The target is a DUF4145 domain-containing protein from a Candidatus Bathyarchaeota archaeon.

Target sequence: MNYAKRYKTSLLSRGLSFSELQSQIREYDQLPPEGYKADIKTMNLFNIRYILEKEARRIYSFYNEDTRKSLFPMTIALHNLGIIDRTAFDSLGEVSAITNRAIHGEPINEKQYTWAYDVGFNLITYLRMIKPTVNE

Starting binder: SEEDEEDREFYIELFEKVLNVVLKHVEEKAEKKGTKKAKKILKRFKKFLKKTLKAFKKKVEKTDVEVLEDLEKKFRVNVTRQALKYQEMIEAA

Computed backbone of the complex, before any changes:
């Protein structure tokens, strides 16, 4: 089963209240005006990169006091420790490269975007499932 | 693709759930007020929701699946704002 599909199914089954919708107006109103934000696809890549770094840093912090590193150096360390497999390591490297280009304002073609979006979401889910052991 | 059509159906169903929540809220306010004017305002709100659902469905078909989440958020915020506006009108009726 695709993790994205499981998440979407849970959203439909979850209770929704009018007060939750009201609070979402406030969150939405804090967004920049249309002309002062990146296009939606670019913003999605920013979000993916941010969450990947946050999750990698969370895991990495169990093994290192100095967490001031970017995504790919942390990825290397986690792979060397055997915490992430080779497939996850390779995928994180590719997503890191694509999201770096987005941050630098470089063009991203449709194939790169679709791949980074789909794989990035799956990598976030994968990292969130990792429970580092403090005593080992 | 089959997966794209599943995503489109998901967001339509999600927005319909949002519409039911806002409708129920405004209905409760109109029922509490109980005036003929409040019932008339509720009818106008129901017409607005029907038009908005049609517009959302048309936009879903024309919008890339990767951005449907943002589209649904725009629409849910809009209908929630309108629900608050109609609630004020009903409470003044």
């Amino acid at each position: 089963m695709n993790y994205a599909k499981r998440y979407k199914t849970s959203l439909l089954s979850r209770g929704l209240s009018f007060s939750e919708l009201q609070s979402q107006i406030r969150e939405y109103d804090q967004l920049p005006p249309e002309g002062y934000k990146a296009d939606i696809k670019t913003m999605n890549l920013f979000n993916i990169r941010y969450i990947l770094e946050k999750e990698a840093r969370r895991i990495y912090s169990f093994y290192n006091e100095d967490t001031r590193k970017s995504l790919f150096p942390m990825t290397i360390a986690l792979h060397n420790l055997g915490i992430i497999d080779r497939t996850a390591f390779d995928s994180l490297g590719e997503v890191s490269a694509i999201t770096n280009r987005a941050i630098h304002g470089e063009p991203i073609n449709e194939k790169q975007y679709t791949w980074a979006y789909d794989v990035g979401f799956n990598l976030i889910t994968y990292l969130r499932m990792i429970k580092p052991t403090v005593n080992e | 693709s089959e997966e794209d059509e599943e995503d489109r159906e998901f967001y339509i169903e999600l927005f319909e759930k949002v519409l039911n929540v806002v409708l129920k809220h405004v209905e409760e306010k109109a029922e509490k007020k109980g005036t003929k004017k409040a019932k008339k305002i509720l009818k106008r709100f129901k017409k607005f929701l029907k038009k908005t659902l049609k517009a959302f469905k048309k936009k879903v078909e024309k919008t890339d699946v990767e951005v449907l989440e943002d589209l649904e958020k725009k629409f849910r915020v809009n209908v929630t704002r309108q629900a608050l506006k109609y609630q004020e009108m009903i409470e003044a009726a």

All structures and outcomes here are computed rather than measured, with binding changes reflecting how a prediction model scores each variant's interface.

What happens when the starting binder, our first template, takes Arg76→Glu and Ala83→Val in helix 3?

Result: The modelled interface deteriorates sharply, and the binder cannot be placed with confidence. Arg76 lay against the target's Leu21 and hydrogen-bonded to Gln24, while Ala83 touched its Phe18. Either the charge reversal or the bulkier valine could be responsible.

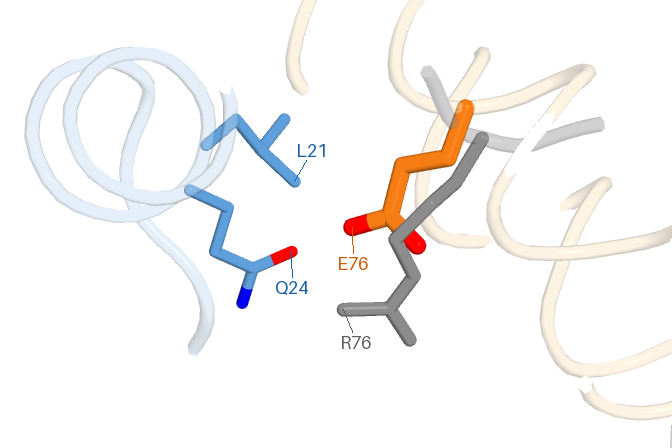
Arg76→Glu near the target's Leu21 and Gln24, with the old side chain gray, the new one orange and target residues blue. In every panel, a dashed line is a polar contact in that particular model; some don't hold up in repeat predictions, and the text doesn't count them.

How does Glu66→Leu, in a binder loop, fare?

Result: It is superior by the score and becomes the template. Glu66 sat near the target's Glu110, pairing two negative charges. Leucine removes that likely repulsion and rests against the target's Lys41 and Tyr113. The binder's Glu69 also gains a hydrogen bond to the target's Tyr7.

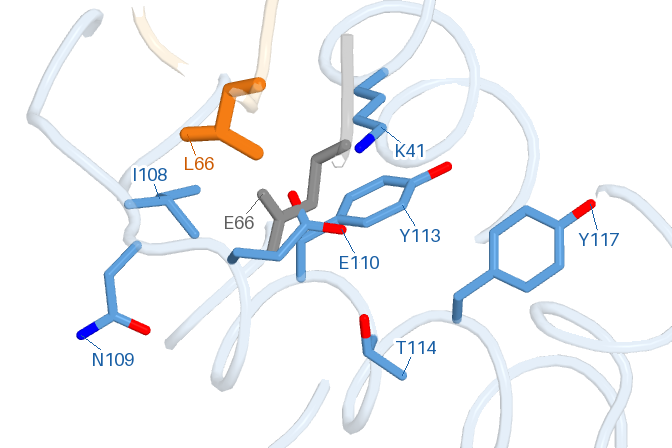
Glu66→Leu near the target's Lys41, Glu110 and Tyr113.

What about Lys17→Met in helix 1 with Arg81→His in helix 3?

Result: This design is expected to be a much weaker binder. Met17 lies along the target's Leu12, Gly15 and Leu16, but lacks lysine's hydrogen bond to the Leu12 backbone. His81 still touches the target's Ile25 but gives up the salt bridge to Asp29. Either lost polar contact may matter.

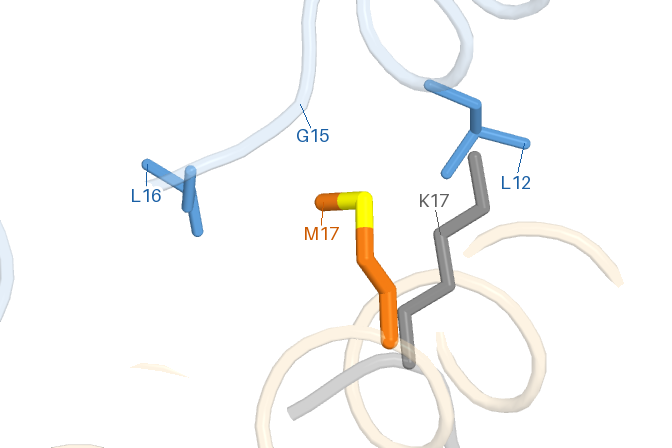
Lys17→Met beside the target's Leu12, Gly15 and Leu16.

How do Lys17→Tyr and Thr80→Val work together?

Result: The pair is computed to be highly unfavorable, with no reliable binding arrangement. Lys17 bonded to the target's backbone, and Thr80 nestled among its Phe18, Leu21 and Ile25. Valine would seem to suit that greasy patch, but its effect cannot be separated from the tyrosine's.

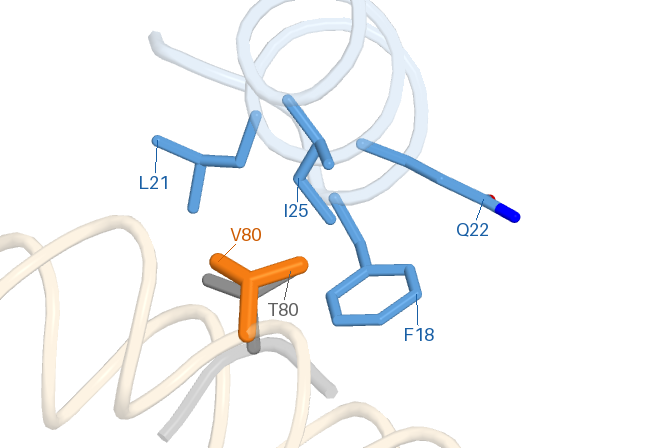
Thr80→Val among the target's Phe18, Leu21, Gln22 and Ile25.

What comes of His25→Asn in helix 1 with Arg76→Gln?

Result: The modelled interface improves greatly, and both swaps enter the template. Asn25 touches the target's Phe18, as histidine did. Gln76 keeps the hydrogen bond to the target's Gln24 and adds contact with Leu21, which arginine lacked in the previous template. The binder's Lys73 now bonds to Gln24 too, and its Lys74 forms a salt bridge with the target's Glu34, though Leu66 leaves Tyr113. This design alone cannot divide the credit between the swaps.

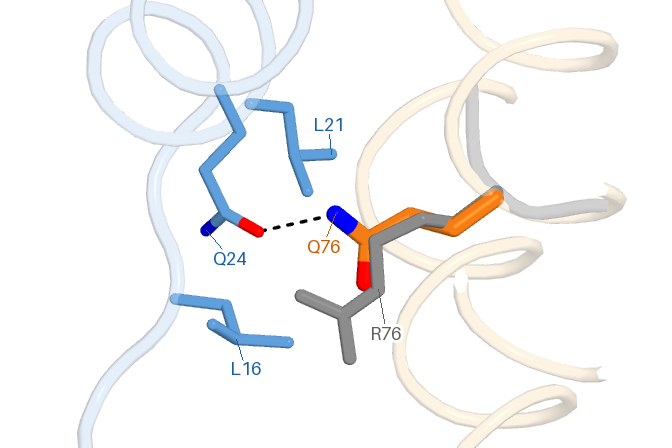
Arg76→Gln near the target's Leu16, Leu21 and Gln24.

What does Lys74→Phe do in helix 3?

Result: It is far inferior by the score, and the binder's placement becomes uncertain. Lys74 lay against the target's Glu34 and paired with its charge. An aromatic ring cannot make that salt bridge, which probably explains the drop.

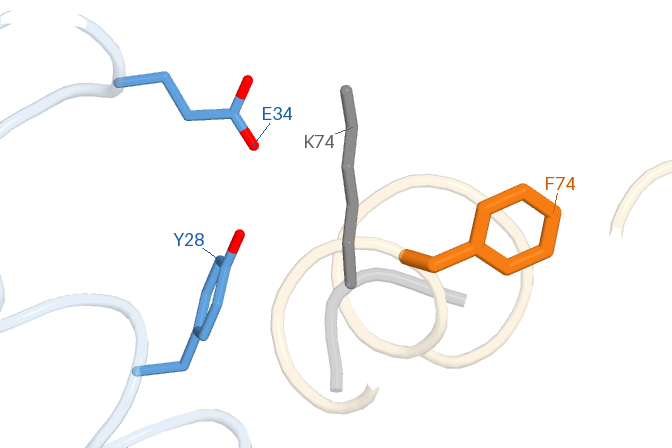
Lys74→Phe laid onto the template's pose, near the target's Tyr28 and Glu34.

And Tyr11→Arg, in helix 1?

Result: Much weaker binding is predicted. Tyr11 only grazed the target's Lys8, and arginine finds no lasting partner. Elsewhere, the binder's Val65 and Lys17 gain contacts while Glu69 loses the target's Tyr7. The tyrosine may support the binder's own shape, since its direct contact hardly explains the loss.

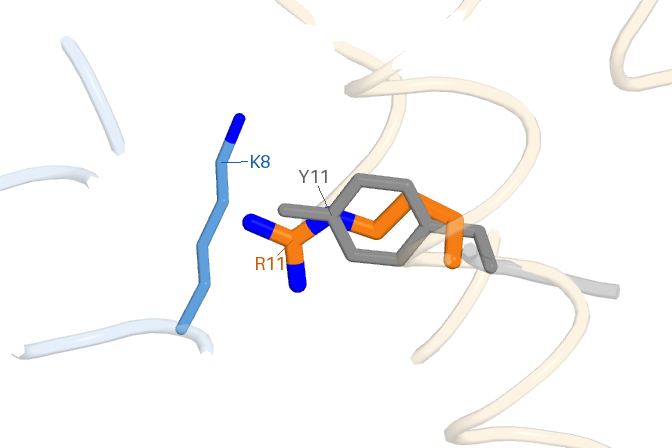
Tyr11→Arg near the target's Lys8.

What follows from Asp7→Gly, early in helix 1?

Result: The score is essentially unchanged, and the template keeps Asp7. Aspartate formed a salt bridge with the target's Lys8 but also sat near its Glu110, whereas glycine merely brushes Lys8. The lost attraction and repulsion may cancel, or both may be minor.

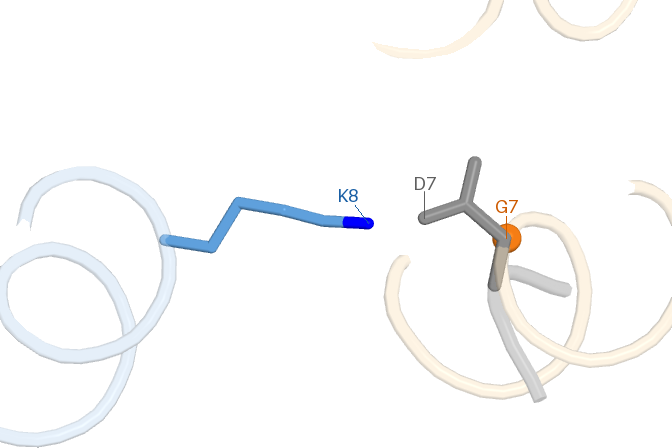
Asp7→Gly near the target's Lys8.

How does Asp7→Pro compare with the template?

Result: It is computed to be strongly unfavorable. Proline makes no consistent contact with the target, but glycine gave up the same salt bridge at no evident cost. The likelier cause is proline's rigid ring and missing backbone hydrogen, which can distort a helix.

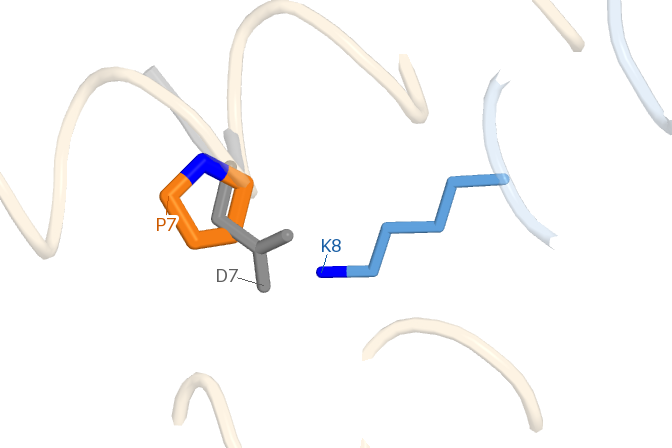
Asp7→Pro near the target's Lys8.

What if Leu66→Glu restores the original loop residue?

Result: The modelled interface deteriorates markedly. Glutamate touches the target's Lys41, as leucine did, but again brings negative charge close to Glu110. The binder's Val67 also loses the target's Asp39. Both directions of this swap suggest that an acid is poorly suited here.

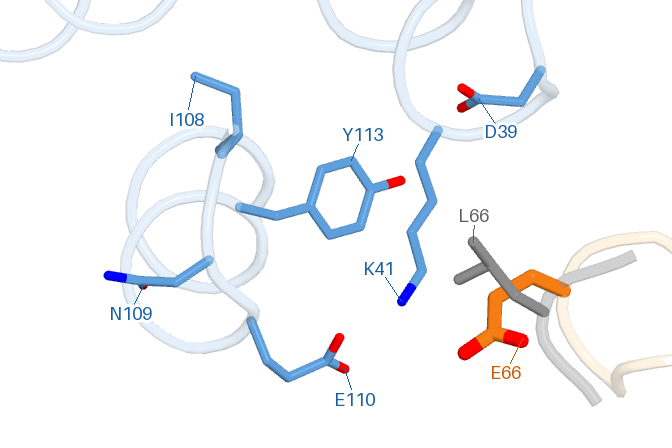
Leu66→Glu near the target's Asp39, Lys41 and Glu110.

What about Leu66→Ala together with Gln76→His?

Result: The design is far inferior by the score, with no dependable pose. Alanine offers less surface to the target's Lys41, and histidine's ring may not reproduce glutamine's fit against Leu21 and Gln24. Neither swap can be singled out.

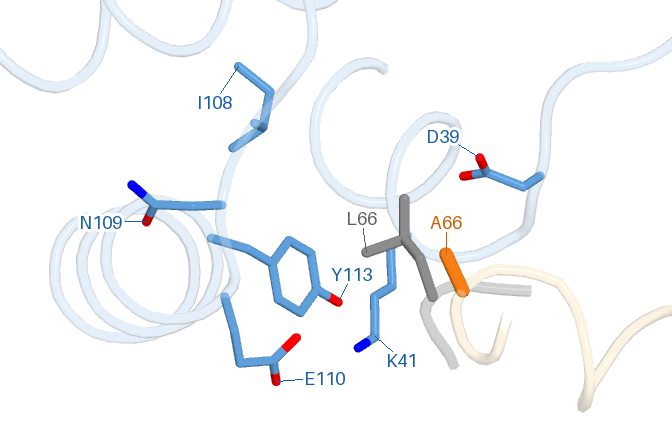
Leu66→Ala near the target's Asp39, Lys41 and Glu110.

How do Glu69→Leu and Thr80→Ser, both in helix 3, fare?

Result: A much weaker binder is expected, and its position on the target is unclear. Glu69 touched the target's Tyr7 and Ile40 and hydrogen-bonded to Tyr7, a bond leucine cannot make. Serine lacks the methyl group threonine can offer to the target's Phe18, Leu21 and Ile25. Either loss could contribute.

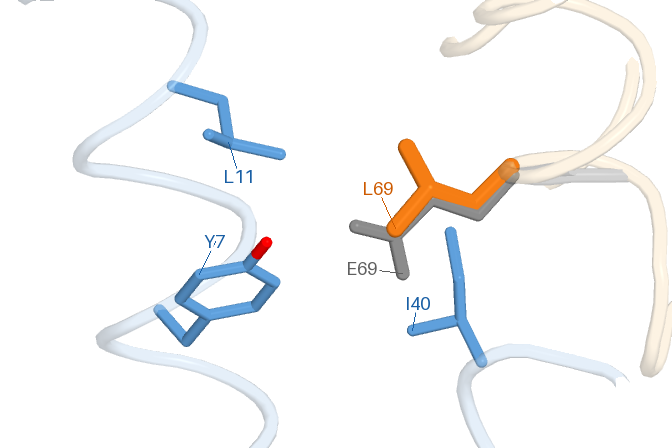
Glu69→Leu laid onto the template's pose, near the target's Tyr7, Leu11 and Ile40.

What does Asp70→Asn change in helix 3?

Result: It is computed to be very unfavorable. Asparagine keeps the contacts with the target's Asp39 and Ile40, including a hydrogen bond to the Ile40 backbone, and even removes the like-charge pairing with Asp39. However, the binder's Lys74 loses its salt bridge to the target's Glu34. Perhaps Asp70, one turn away, helps orient that lysine.

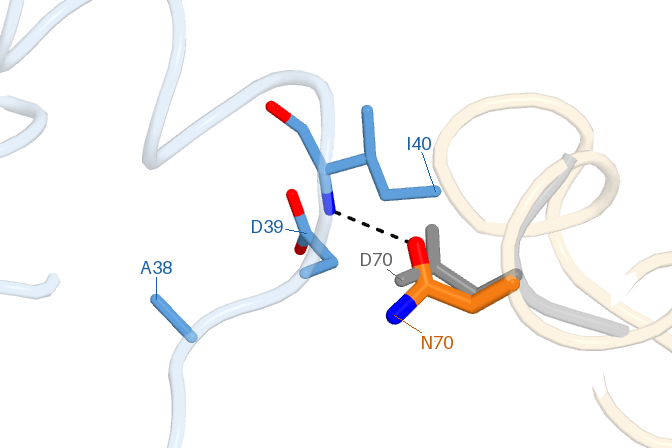
Asp70→Asn beside the target's Ala38, Asp39 and Ile40.

What happens with Asp70→Glu and Lys74→Phe combined?

Result: The modelled interface deteriorates severely, leaving no trustworthy pose. The swaps alter the residues that held the target's Ile40 backbone and Glu34. Phe74 had a similar effect alone, so this says little about Glu70.

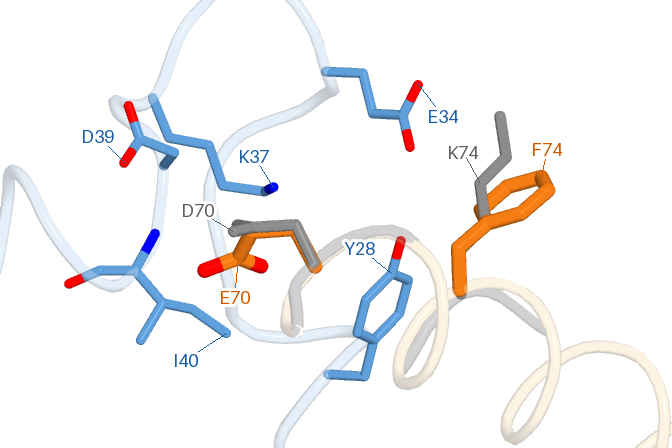
Asp70→Glu and Lys74→Phe laid onto the template's pose, near the target's Glu34, Asp39 and Ile40.

And Asp70→Glu by itself?

Result: It is far inferior by the score. The longer acid gains a salt bridge to the target's Lys37 and still touches Ile40, but loses the backbone hydrogen bond and approaches the negative Glu34. The binder's Lys74 also stops resting against Glu34. Together with the asparagine result, this suggests that both length and charge matter here.

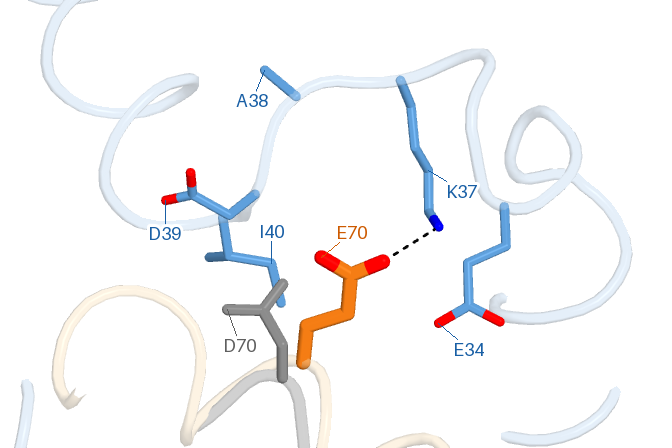
Asp70→Glu near the target's Glu34, Lys37 and Ile40.

What is the effect of Gln76→Met?

Result: This is expected to be a considerably weaker binder. Methionine touches the target's Leu21 and Gln24 but loses the hydrogen bond to Gln24, suggesting that nonpolar contact alone is not enough. Farther off, the binder's Phe10 and Leu14 lose the target's Leu11.

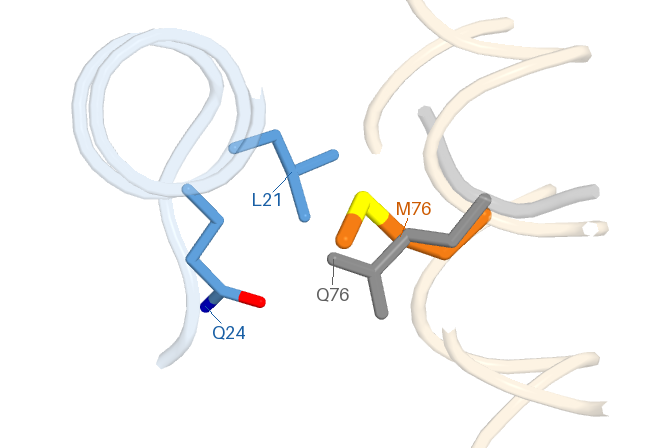
Gln76→Met beside the target's Leu21 and Gln24.

How does Thr80→His pair with Arg81→Asn?

Result: The combination is computed to be strongly unfavorable, and no clear pose emerges. Histidine may crowd the target's Phe18, Leu21 and Ile25, while asparagine cannot replace arginine's salt bridge to Asp29. Their separate effects are unknown.

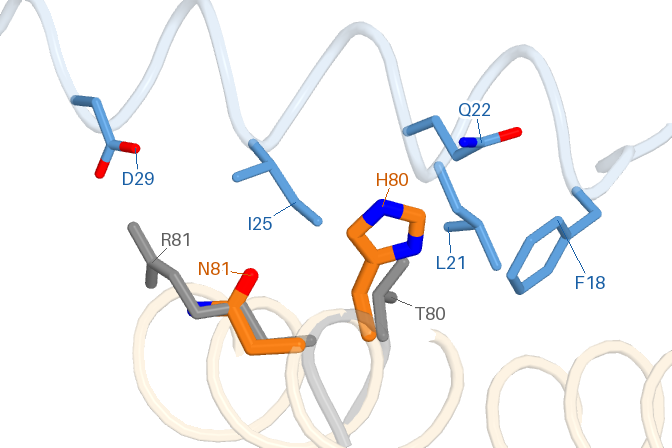
Thr80→His and Arg81→Asn laid onto the template's pose, near the target's Phe18, Ile25 and Asp29.

What does Gln76→Arg do, with Asn25 left in place?

Result: The modelled interface deteriorates substantially. Arginine keeps the hydrogen bond to the target's Gln24 but loses Leu21. The binder's Lys73 also loses the target's Gln24 and Tyr28, perhaps displaced by its long, positive neighbor. This isolates a preference for Gln76, while the value of Asn25 remains unresolved.

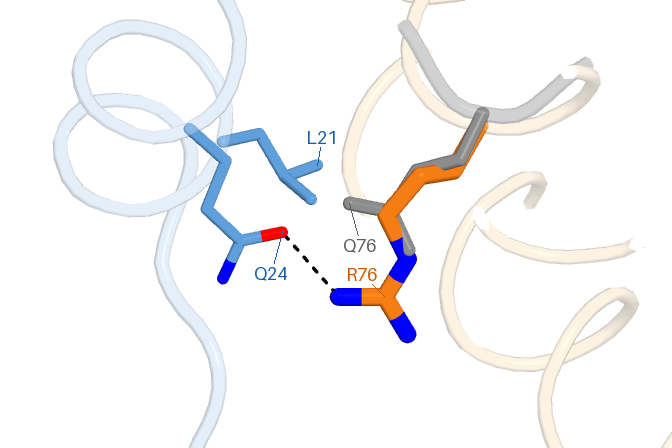
Gln76→Arg beside the target's Leu21 and Gln24.

The best design carries His25→Asn, Glu66→Leu and Arg76→Gln. It is far superior to the start by the score, with a confidently predicted interface.

Final binder: SEEDEEDREFYIELFEKVLNVVLKNVEEKAEKKGTKKAKKILKRFKKFLKKTLKAFKKKVEKTDVLVLEDLEKKFQVNVTRQALKYQEMIEAA

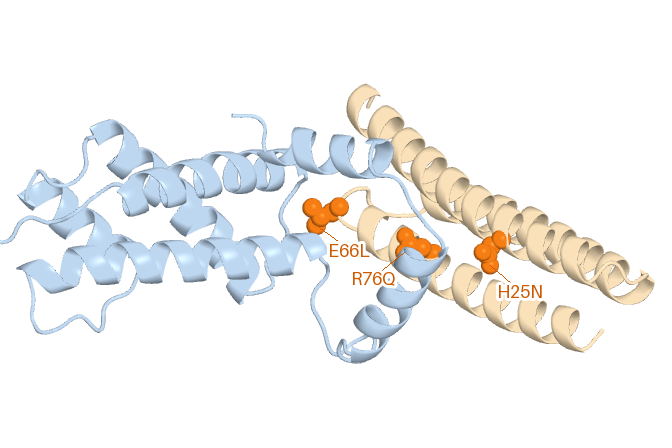
The final complex, with the target pale blue, the binder pale orange and the side chains that differ from the start as orange spheres.

So what does this target want? In the predictions, largely nonpolar side chains cover its Leu11, Leu12, Phe18, Leu21 and Ile25. They include the binder's Phe10, Leu14, Val18, Val21, Val22, Val77 and Leu84, none of which was varied. Thr80 sits on this surface too, but like Lys17, Glu69, Arg81 and Ala83, it was changed only in paired swaps, so its own requirements remain uncertain.

Around that surface, the predictions favor leucine over an acid at binder position 66, near the target's Lys41 and Glu110. They favor a short acid at 70 for the Ile40 backbone, a positive lysine at 74 for Glu34, and a neutral amide at 76 that both touches Leu21 and bonds to Gln24. They argue against proline at binder position 7, although glycine is tolerated, and against trading Tyr11 for arginine. They also warn against judging a swap by one contact, since removing a like-charge pair or adding a salt bridge at position 70 comes with losses next door.